# Fitting a nanobody to a Prevotellaceae acyltransferase

This site on a Prevotellaceae acyltransferase mixes greasy side chains with charges, amides and exposed backbone. A binder must cover the nonpolar parts while replacing the hydrogen bonds that the polar parts make with water. All structures and binding effects here are inferred by computation, and none has been measured.

Target sequence: MKNDTARLIIGFNGTIGQSNCQSILSISETGKLIISGLTTLAKGSRLIIDNGNVELGCNFFCNGDCFIRCTSSIKVGDNNMWGWNIMLNTSDGHYTFDSGAERPLEGTIVIGKHVWLTSNIIVAKNTEVASECVVAQGTLVTGKFSEEHCLIGGVPAKIIKRGYSWKA

Starting nanobody: QVQLQESGGGLVQAGGSLRLSCAASGTTSSILRSGWYRQAPGKEREFVATIFFNGRTSYADSVKGRFTISRDNAKNTVYLQMNSLKPEDTAVYYCAVVTNFGGIKGYWGQGTQVTVSS

Here is the predicted structure of the unmutated complex.
Amino acid sequence: MKNDTARLIIGFNGTIGQSNCQSILSISETGKLIISGLTTLAKGSRLIIDNGNVELGCNFFCNGDCFIRCTSSIKVGDNNMWGWNIMLNTSDGHYTFDSGAERPLEGTIVIGKHVWLTSNIIVAKNTEVASECVVAQGTLVTGKFSEEHCLIGGVPAKIIKRGYSWKA
Amino acid sequence: QVQLQESGGGLVQAGGSLRLSCAASGTTSSILRSGWYRQAPGKEREFVATIFFNGRTSYADSVKGRFTISRDNAKNTVYLQMNSLKPEDTAVYYCAVVTNFGGIKGYWGQGTQVTVSS
Repeated sequence: MKNDTARLIIGFNGTIGQSNCQSILSISETGKLIISGLTTLAKGSRLIIDNGNVELGCNFFCNGDCFIRCTSSIKVGDNNMWGWNIMLNTSDGHYTFDSGAERPLEGTIVIGKHVWLTSNIIVAKNTEVASECVVAQGTLVTGKFSEEHCLIGGVPAKIIKRGYSWKA
Repeated sequence: QVQLQESGGGLVQAGGSLRLSCAASGTTSSILRSGWYRQAPGKEREFVATIFFNGRTSYADSVKGRFTISRDNAKNTVYLQMNSLKPEDTAVYYCAVVTNFGGIKGYWGQGTQVTVSS
């Protein structure tokens, strides 16, 4: 691959009607941000790594107000296009218990290559979105969507259409 | 942990207005996003409007400029002001919230019918 220089652009540009809120990049002592190419998080976006790794593939773009909070692991493949008001969170926020045993507070998020997260999407911990999928506006993504080329939507998310594709 | 009470639906002539309300009770301090969705007969439930905890709003293209979502934090109530109503806005309108308290979870109201006559 020729001229594969990684660059991070955060807090600039974005779509009309975006928030005027401050953009934030916060990486703790135990956190890492790993980028593989041009990486853009437009105006109002917040990337907070309390622990663990956020890995963003080449040609990552979020069109603003993207809220990524990582306490464990978030992996995103190449050529992702995200609209606005996208929230990813790897933590439950509070401990829970099953029959007296403490349930895990954190979980991971894995998003494949060439995924379009449209807008107003919340992605919970322990979530997988396969490559070539589109996530519809307003979706709450919980669970694992391992089938490529799907339209995913709803609260909570389900597969709406198979054999689906998109182009930027 | 969150209960939703919807109100404000009804029958209205095309061009008219309605205001839907959704009052939330329970663990309301954990609400990340509140929104309105609608389902017409024979169709899938579709996104209409949302408001995030930080006040950011978003709208489906079909309702932009006609509908306004707003929130009264003191009353834990979310509103949908619907102006310039069209027959194609006829649907059951559902309030939904997403919370993060021991996990991210969605909650739905019972729905309220909106009927727009031509």

Numbering is sequential along each chain, with no antibody scheme. Every substitution is in the nanobody, whose binding loops are CDR1, CDR2 and CDR3. Each candidate is made from and compared with the reference, the best design so far.

## Asparagine 100 to tyrosine, glycine 103 to asparagine

True or false: these CDR3 substitutions strengthen binding?

Prediction: false; binding gets much weaker. In the reference, Asn100 rests against target Asp92, and Gly103 hydrogen-bonds to it backbone to backbone. The candidate has no reliable pose. Added bulk may disturb the loop, but either substitution could be responsible.

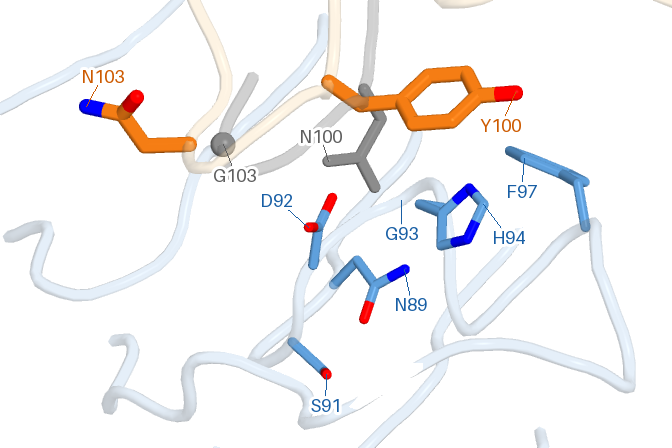
Asparagine 100 to tyrosine and glycine 103 to asparagine near target Asn89, Asp92 and His94, with old side chains gray, new ones orange and target residues blue. These views use one predicted model apiece and draw its polar contacts as dashes; some don't hold up in repeat predictions, and the text doesn't count them.

## Glycine 103 to lysine

Does this CDR3 substitution give the target a stronger partner?

Prediction: no, a far weaker one. A salt bridge to target Asp92 might seem available, yet no dependable pose emerges. A long side chain may be incompatible with the way the loop meets that residue.

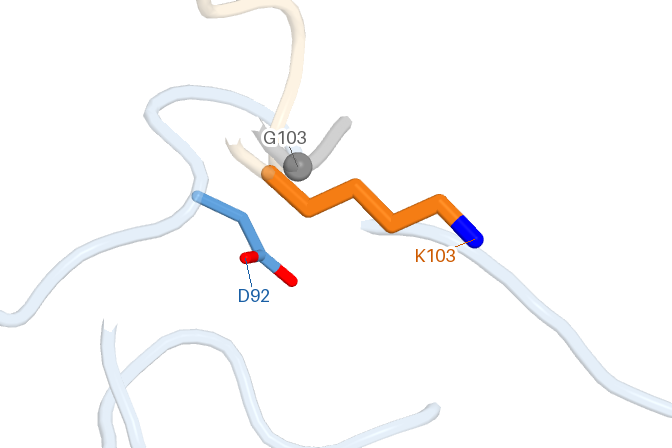
Glycine 103 to lysine beside target Asp92, with the candidate laid onto the reference's pose.

## Phenylalanine 101 to glutamine, glycine 102 to proline

Is this CDR3 candidate worth synthesizing for tighter binding?

Prediction: no, it probably binds much worse. Phe101 lies against target His94, while Gly102 grazes target Asp92, His94 and Thr96. The candidate's placement is uncertain; losing the ring or stiffening the backbone could each contribute.

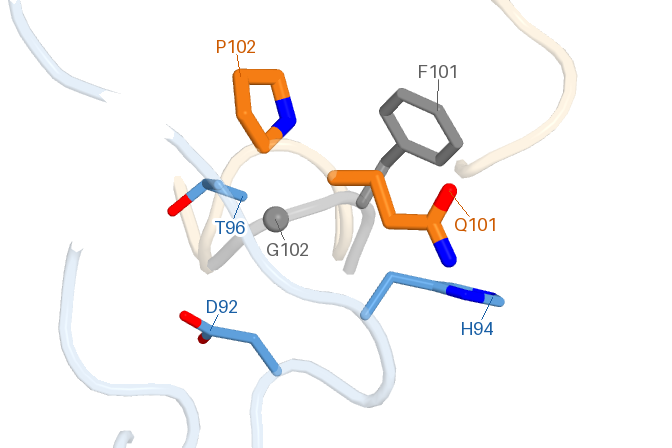
Phenylalanine 101 to glutamine and glycine 102 to proline near target Asp92, His94 and Thr96.

## Arginine 33 to methionine, arginine 56 to lysine

How would you characterise the binding outcome of this pair?

Prediction: greatly improved binding, and both substitutions enter the reference. In CDR1, Met33 gives up arginine's hydrogen bonds to the backbone of target Asn120 and Gly138, but nestles against both and against Ile122. An uncharged, flexible chain plausibly suits this partly greasy spot. In CDR2, Lys56 keeps the salt bridge to target Asp65, while its backbone partner shifts from target Gly17 to Gln18.

Binder Leu32 also gains contact with target Met87 and Ile122, and binder Asn54 bonds to target Asn85, although Phe101 leaves target His94. Neither substitution can be credited alone.

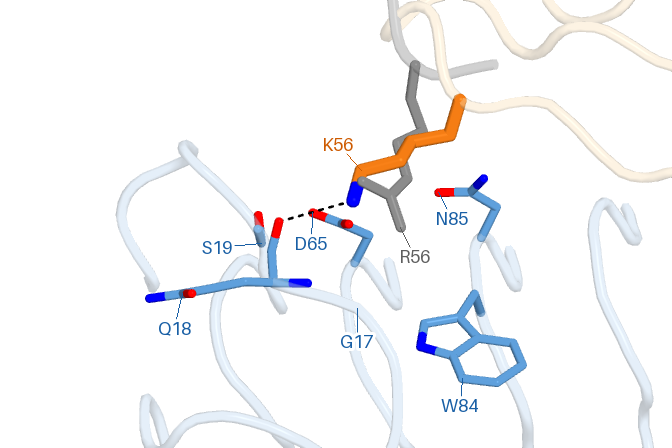
Arginine 56 to lysine among target Gly17, Gln18, Asp65 and Asn85.

## Glycine 106 to phenylalanine

For binding, is this CDR3 substitution an upgrade or a downgrade?

Prediction: an upgrade, and Phe106 joins the reference. Glycine only skims target Leu140 and Val155, whereas the ring covers both and reaches Pro156. Burying this hydrophobic patch apparently outweighs the contact that binder Ile104 loses with target Ile122.

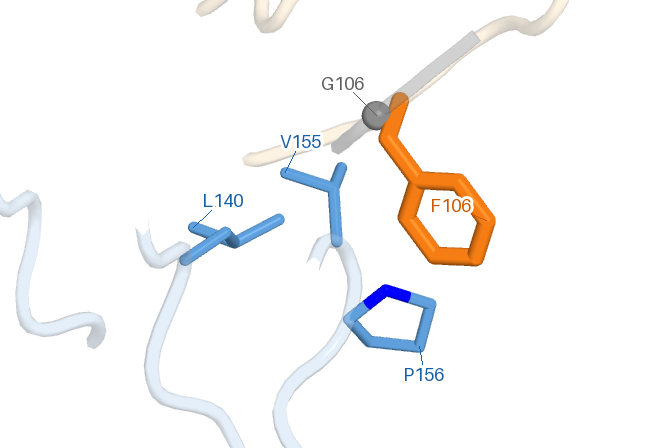
Glycine 106 to phenylalanine beside target Leu140, Val155 and Pro156.

## Asparagine 100 to lysine, glycine 103 to serine

True or false: this CDR3 pair tightens binding?

Prediction: true, binding improves, and both are carried forward. In the current reference, Asn100 and Gly103 make only glancing contact with the target. Lys100 lies along target Asn89 and hydrogen-bonds to the backbone of Ser91 and Asp92, while Ser103 stays peripheral. Binder Phe52 and Phe53 also gain target Phe67. Lysine's reach toward backbone carbonyls is a plausible explanation, though it is not tested alone.

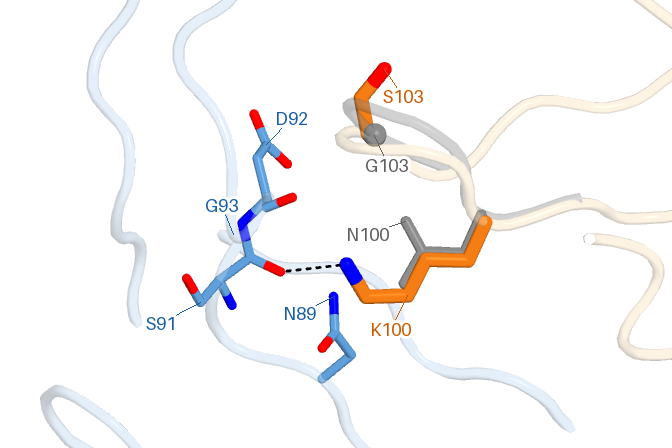
Asparagine 100 to lysine and glycine 103 to serine near target Asn89, Ser91 and Asp92.

## Valine 98 to tyrosine

Does the target gain a stronger partner from this CDR3 substitution?

Prediction: no, a much weaker one. Val98 fits against target Ile122 and Leu140, and with tyrosine the complex has no convincing arrangement. This hydrophobic space probably cannot hold a large ring with a hydroxyl.

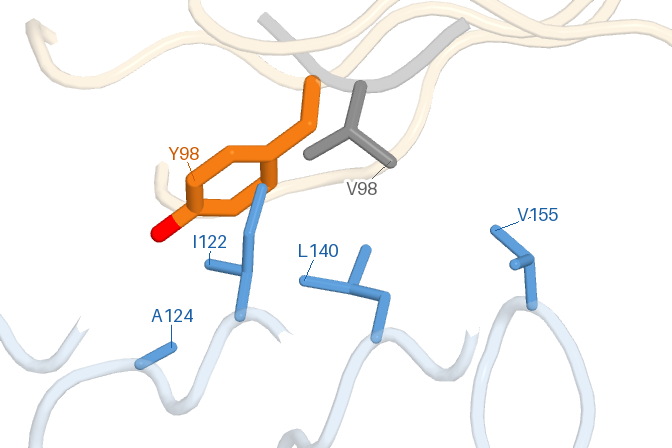
Valine 98 to tyrosine near target Ile122, Ala124, Leu140 and Val155.

## Phenylalanine 53 to threonine, serine 103 to arginine

Would this candidate be worth making for tighter binding?

Prediction: no, it likely binds far worse. In CDR2, Phe53 covers target Phe67 and Met87, whereas threonine holds no lasting contact. Binder Phe52 also loses target Phe67. Arg103 extends to target Asp92 and Thr96, without a salt bridge. The lost aromatic packing looks costly, but arginine may share responsibility.

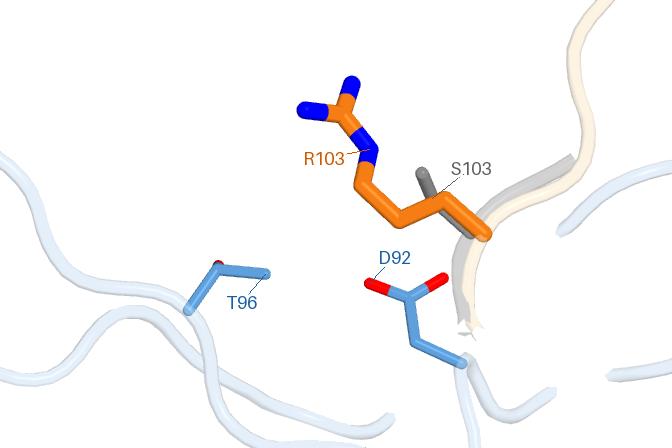
Serine 103 to arginine near target Asp92 and Thr96.

## Asparagine 54 to tyrosine, glycine 102 to tyrosine

What is the binding outcome of these CDR2 and CDR3 substitutions?

Prediction: severely impaired binding. Asn54 hydrogen-bonds to target Asn85, and Gly102 brushes the target loop around Asp92. The candidate cannot be placed reliably, so crowding at either position is only a possibility.

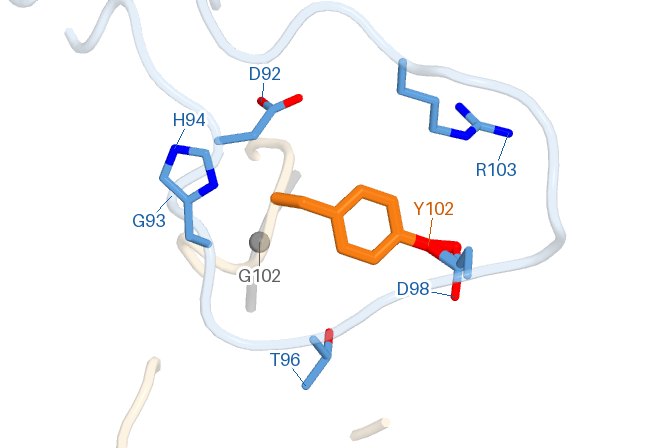
Glycine 102 to tyrosine near target Asp92, His94 and Thr96.

## Asparagine 54 to leucine

Is this CDR2 substitution an upgrade or a downgrade for binding?

Prediction: a downgrade. Leucine resembles asparagine in size but cannot replace its hydrogen bond to target Asn85, and merely grazes target Cys21. Binder Phe52 loses target Phe67, and binder Lys56 loses the bond it makes to target Gly17 in this reference. The amide may help position the whole loop.

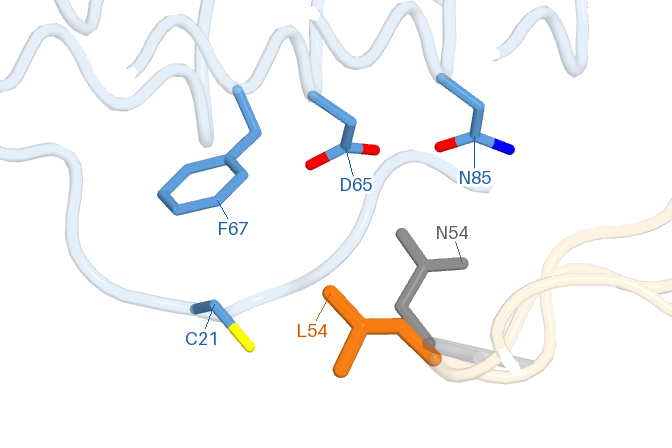
Asparagine 54 to leucine near target Cys21, Phe67 and Asn85.

## Methionine 33 to threonine

True or false: this CDR1 substitution strengthens binding?

Prediction: false; binding gets weaker. Met33 spans target Asn120, Ile122 and Gly138, but threonine retains only Ile122. The short, branched side chain probably leaves the space underfilled.

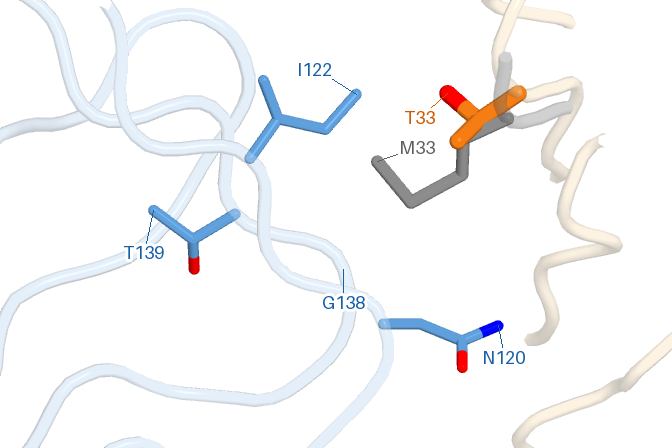
Methionine 33 to threonine near target Asn120, Ile122 and Gly138.

## Threonine 50 to isoleucine, isoleucine 51 to leucine

Does this CDR2 pair make a stronger partner for the target?

Prediction: no, a far weaker one. Ile50 touches target Asn120 and Gly138 but forfeits threonine's hydrogen bond to Asn120. Position 51 goes from marginal contact to nothing persistent, and binder Met33, Phe52 and Lys56 also lose interactions. Leaving the target amide without its hydroxyl partner may hurt, although Leu51 could also shift the loop.

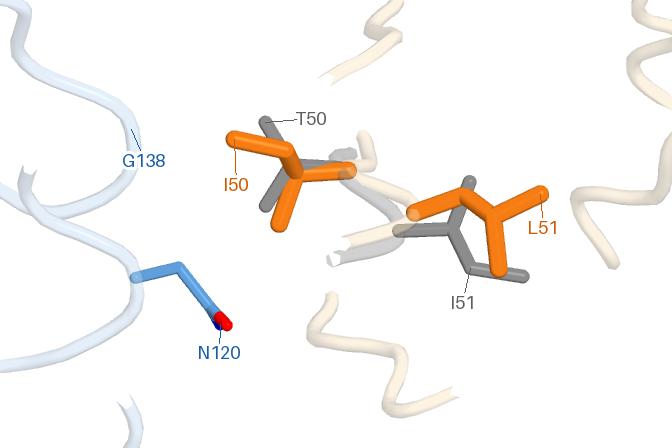
Threonine 50 to isoleucine and isoleucine 51 to leucine near target Asn120 and Gly138.

## Tyrosine 59 to tryptophan, phenylalanine 106 to leucine

If tighter binding is the goal, is this candidate worth synthesizing?

Prediction: no, it probably binds much worse. In CDR2, Trp59 preserves tyrosine's backbone hydrogen bond to target Gln137. Leu106 keeps target Val155 but loses Leu140 and Pro156, and binder Trp108 loses its bond to the Val155 backbone. The contacts point toward position 106 without clearing tryptophan.

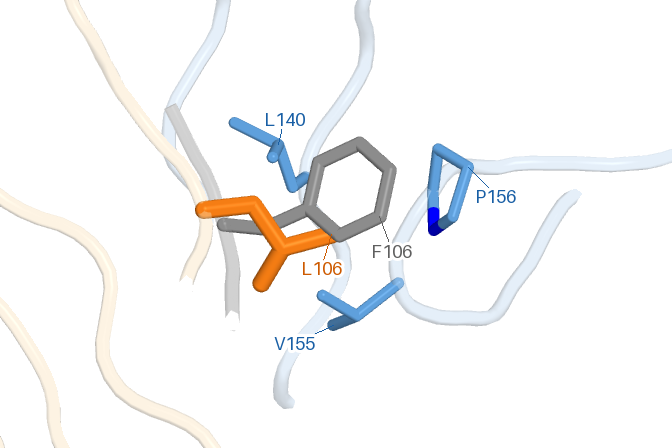
Phenylalanine 106 to leucine beside target Leu140, Val155 and Pro156.

## Phenylalanine 52 to threonine

How would you describe this CDR2 substitution's effect on binding?

Prediction: impaired binding. Phe52 bridges target Phe67, Asn85, Asn120 and Ile122. Threonine hydrogen-bonds to Asn85 and still touches Asn120, but misses the hydrophobic partners, and binder Phe53 also loses target Phe67. The new bond apparently cannot repay the lost packing.

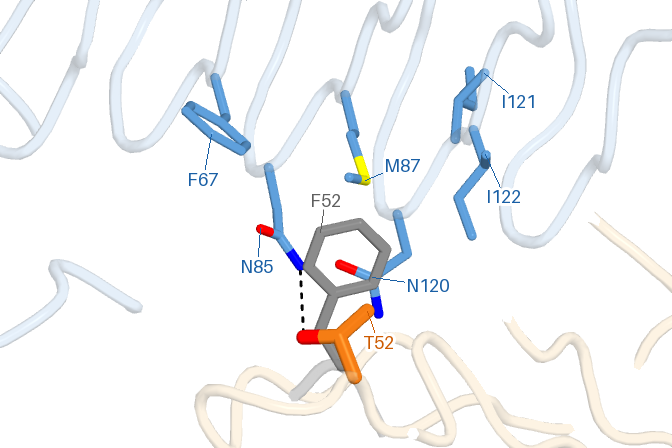
Phenylalanine 52 to threonine among target Phe67, Asn85, Asn120 and Ile122.

## Threonine 57 to arginine

For binding, is this CDR2 candidate an upgrade or a downgrade?

Prediction: neither; a sideways move, so the reference stays. Both residues only skirt target Trp84 and Asn120, suggesting that the extra length and charge find little to engage.

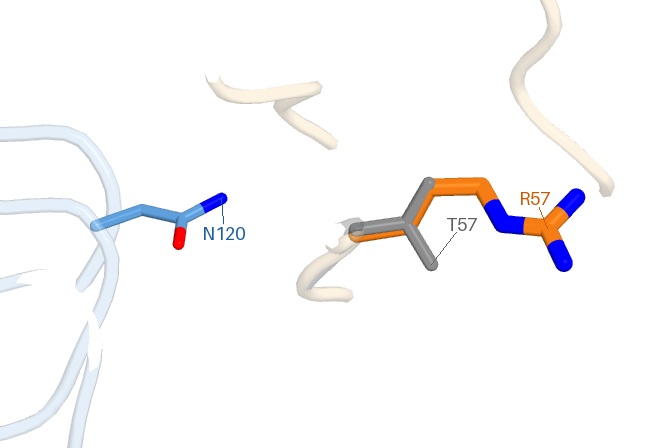
Threonine 57 to arginine near target Asn120.

## Isoleucine 104 to leucine, phenylalanine 106 to leucine

True or false: these CDR3 substitutions improve binding?

Prediction: false; binding gets much weaker. Leu104 keeps target Ala124 but trades Leu140 for Ile122. Leu106 again retains only target Val155, and the bond from binder Trp108 again disappears. Gains elsewhere, including a backbone bond between binder Ser103 and target Asp92, do not compensate. The recurring losses implicate Leu106, though it is never tested alone.

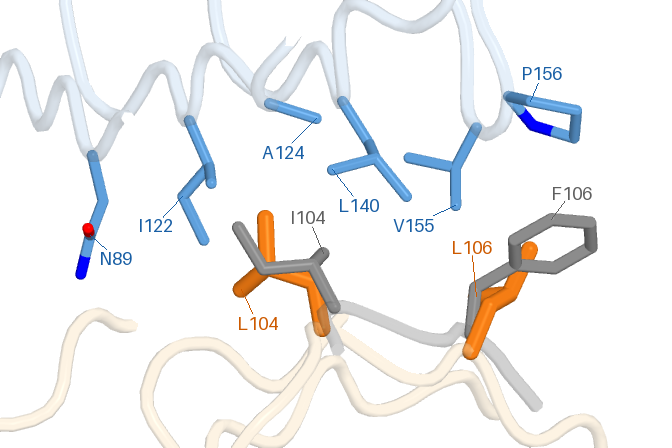
Isoleucine 104 to leucine and phenylalanine 106 to leucine near target Ile122, Ala124, Leu140, Val155 and Pro156.

## The resulting design

The overall best carries Met33, Lys56, Lys100, Ser103 and Phe106. It is predicted to bind far better than the starting nanobody, with a confidently modelled interface.

Its sequence: QVQLQESGGGLVQAGGSLRLSCAASGTTSSILMSGWYRQAPGKEREFVATIFFNGKTSYADSVKGRFTISRDNAKNTVYLQMNSLKPEDTAVYYCAVVTKFGSIKFYWGQGTQVTVSS

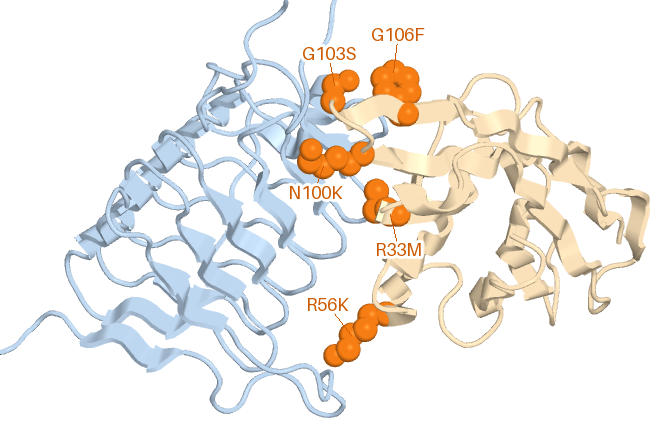
The whole final complex, with the target pale blue, the binder pale orange and side chains that differ from the start as orange spheres.

## What this target wants from a binder

The predictions favor hydrophobic side chains of well-matched size: phenylalanines at binder positions 52 and 53 over target Phe67, methionine at 33 and compact valine at 98 against target Ile122, and phenylalanine at 106 across target Leu140, Val155 and Pro156. Binder Leu32 and Ile104 extend this cover.

Among polar contacts, they favor keeping binder Thr50 for target Asn120, Asn54 for target Asn85, a positive charge at 56 for target Asp65, and Lys100 for the target backbone at Ser91 and Asp92. The binder's framework contributes through Tyr37, Phe47, Trp108 and a salt bridge from Glu44 to target Lys158, none tested by substitution. Position 57 appears tolerant.

The predictions argue against shrinking the aromatic residues, removing the hydrogen-bonding groups at 50 and 54, and putting a large ring at 98. They also favor leaving 102 as glycine and keeping 103 small, although much of that evidence comes from paired substitutions.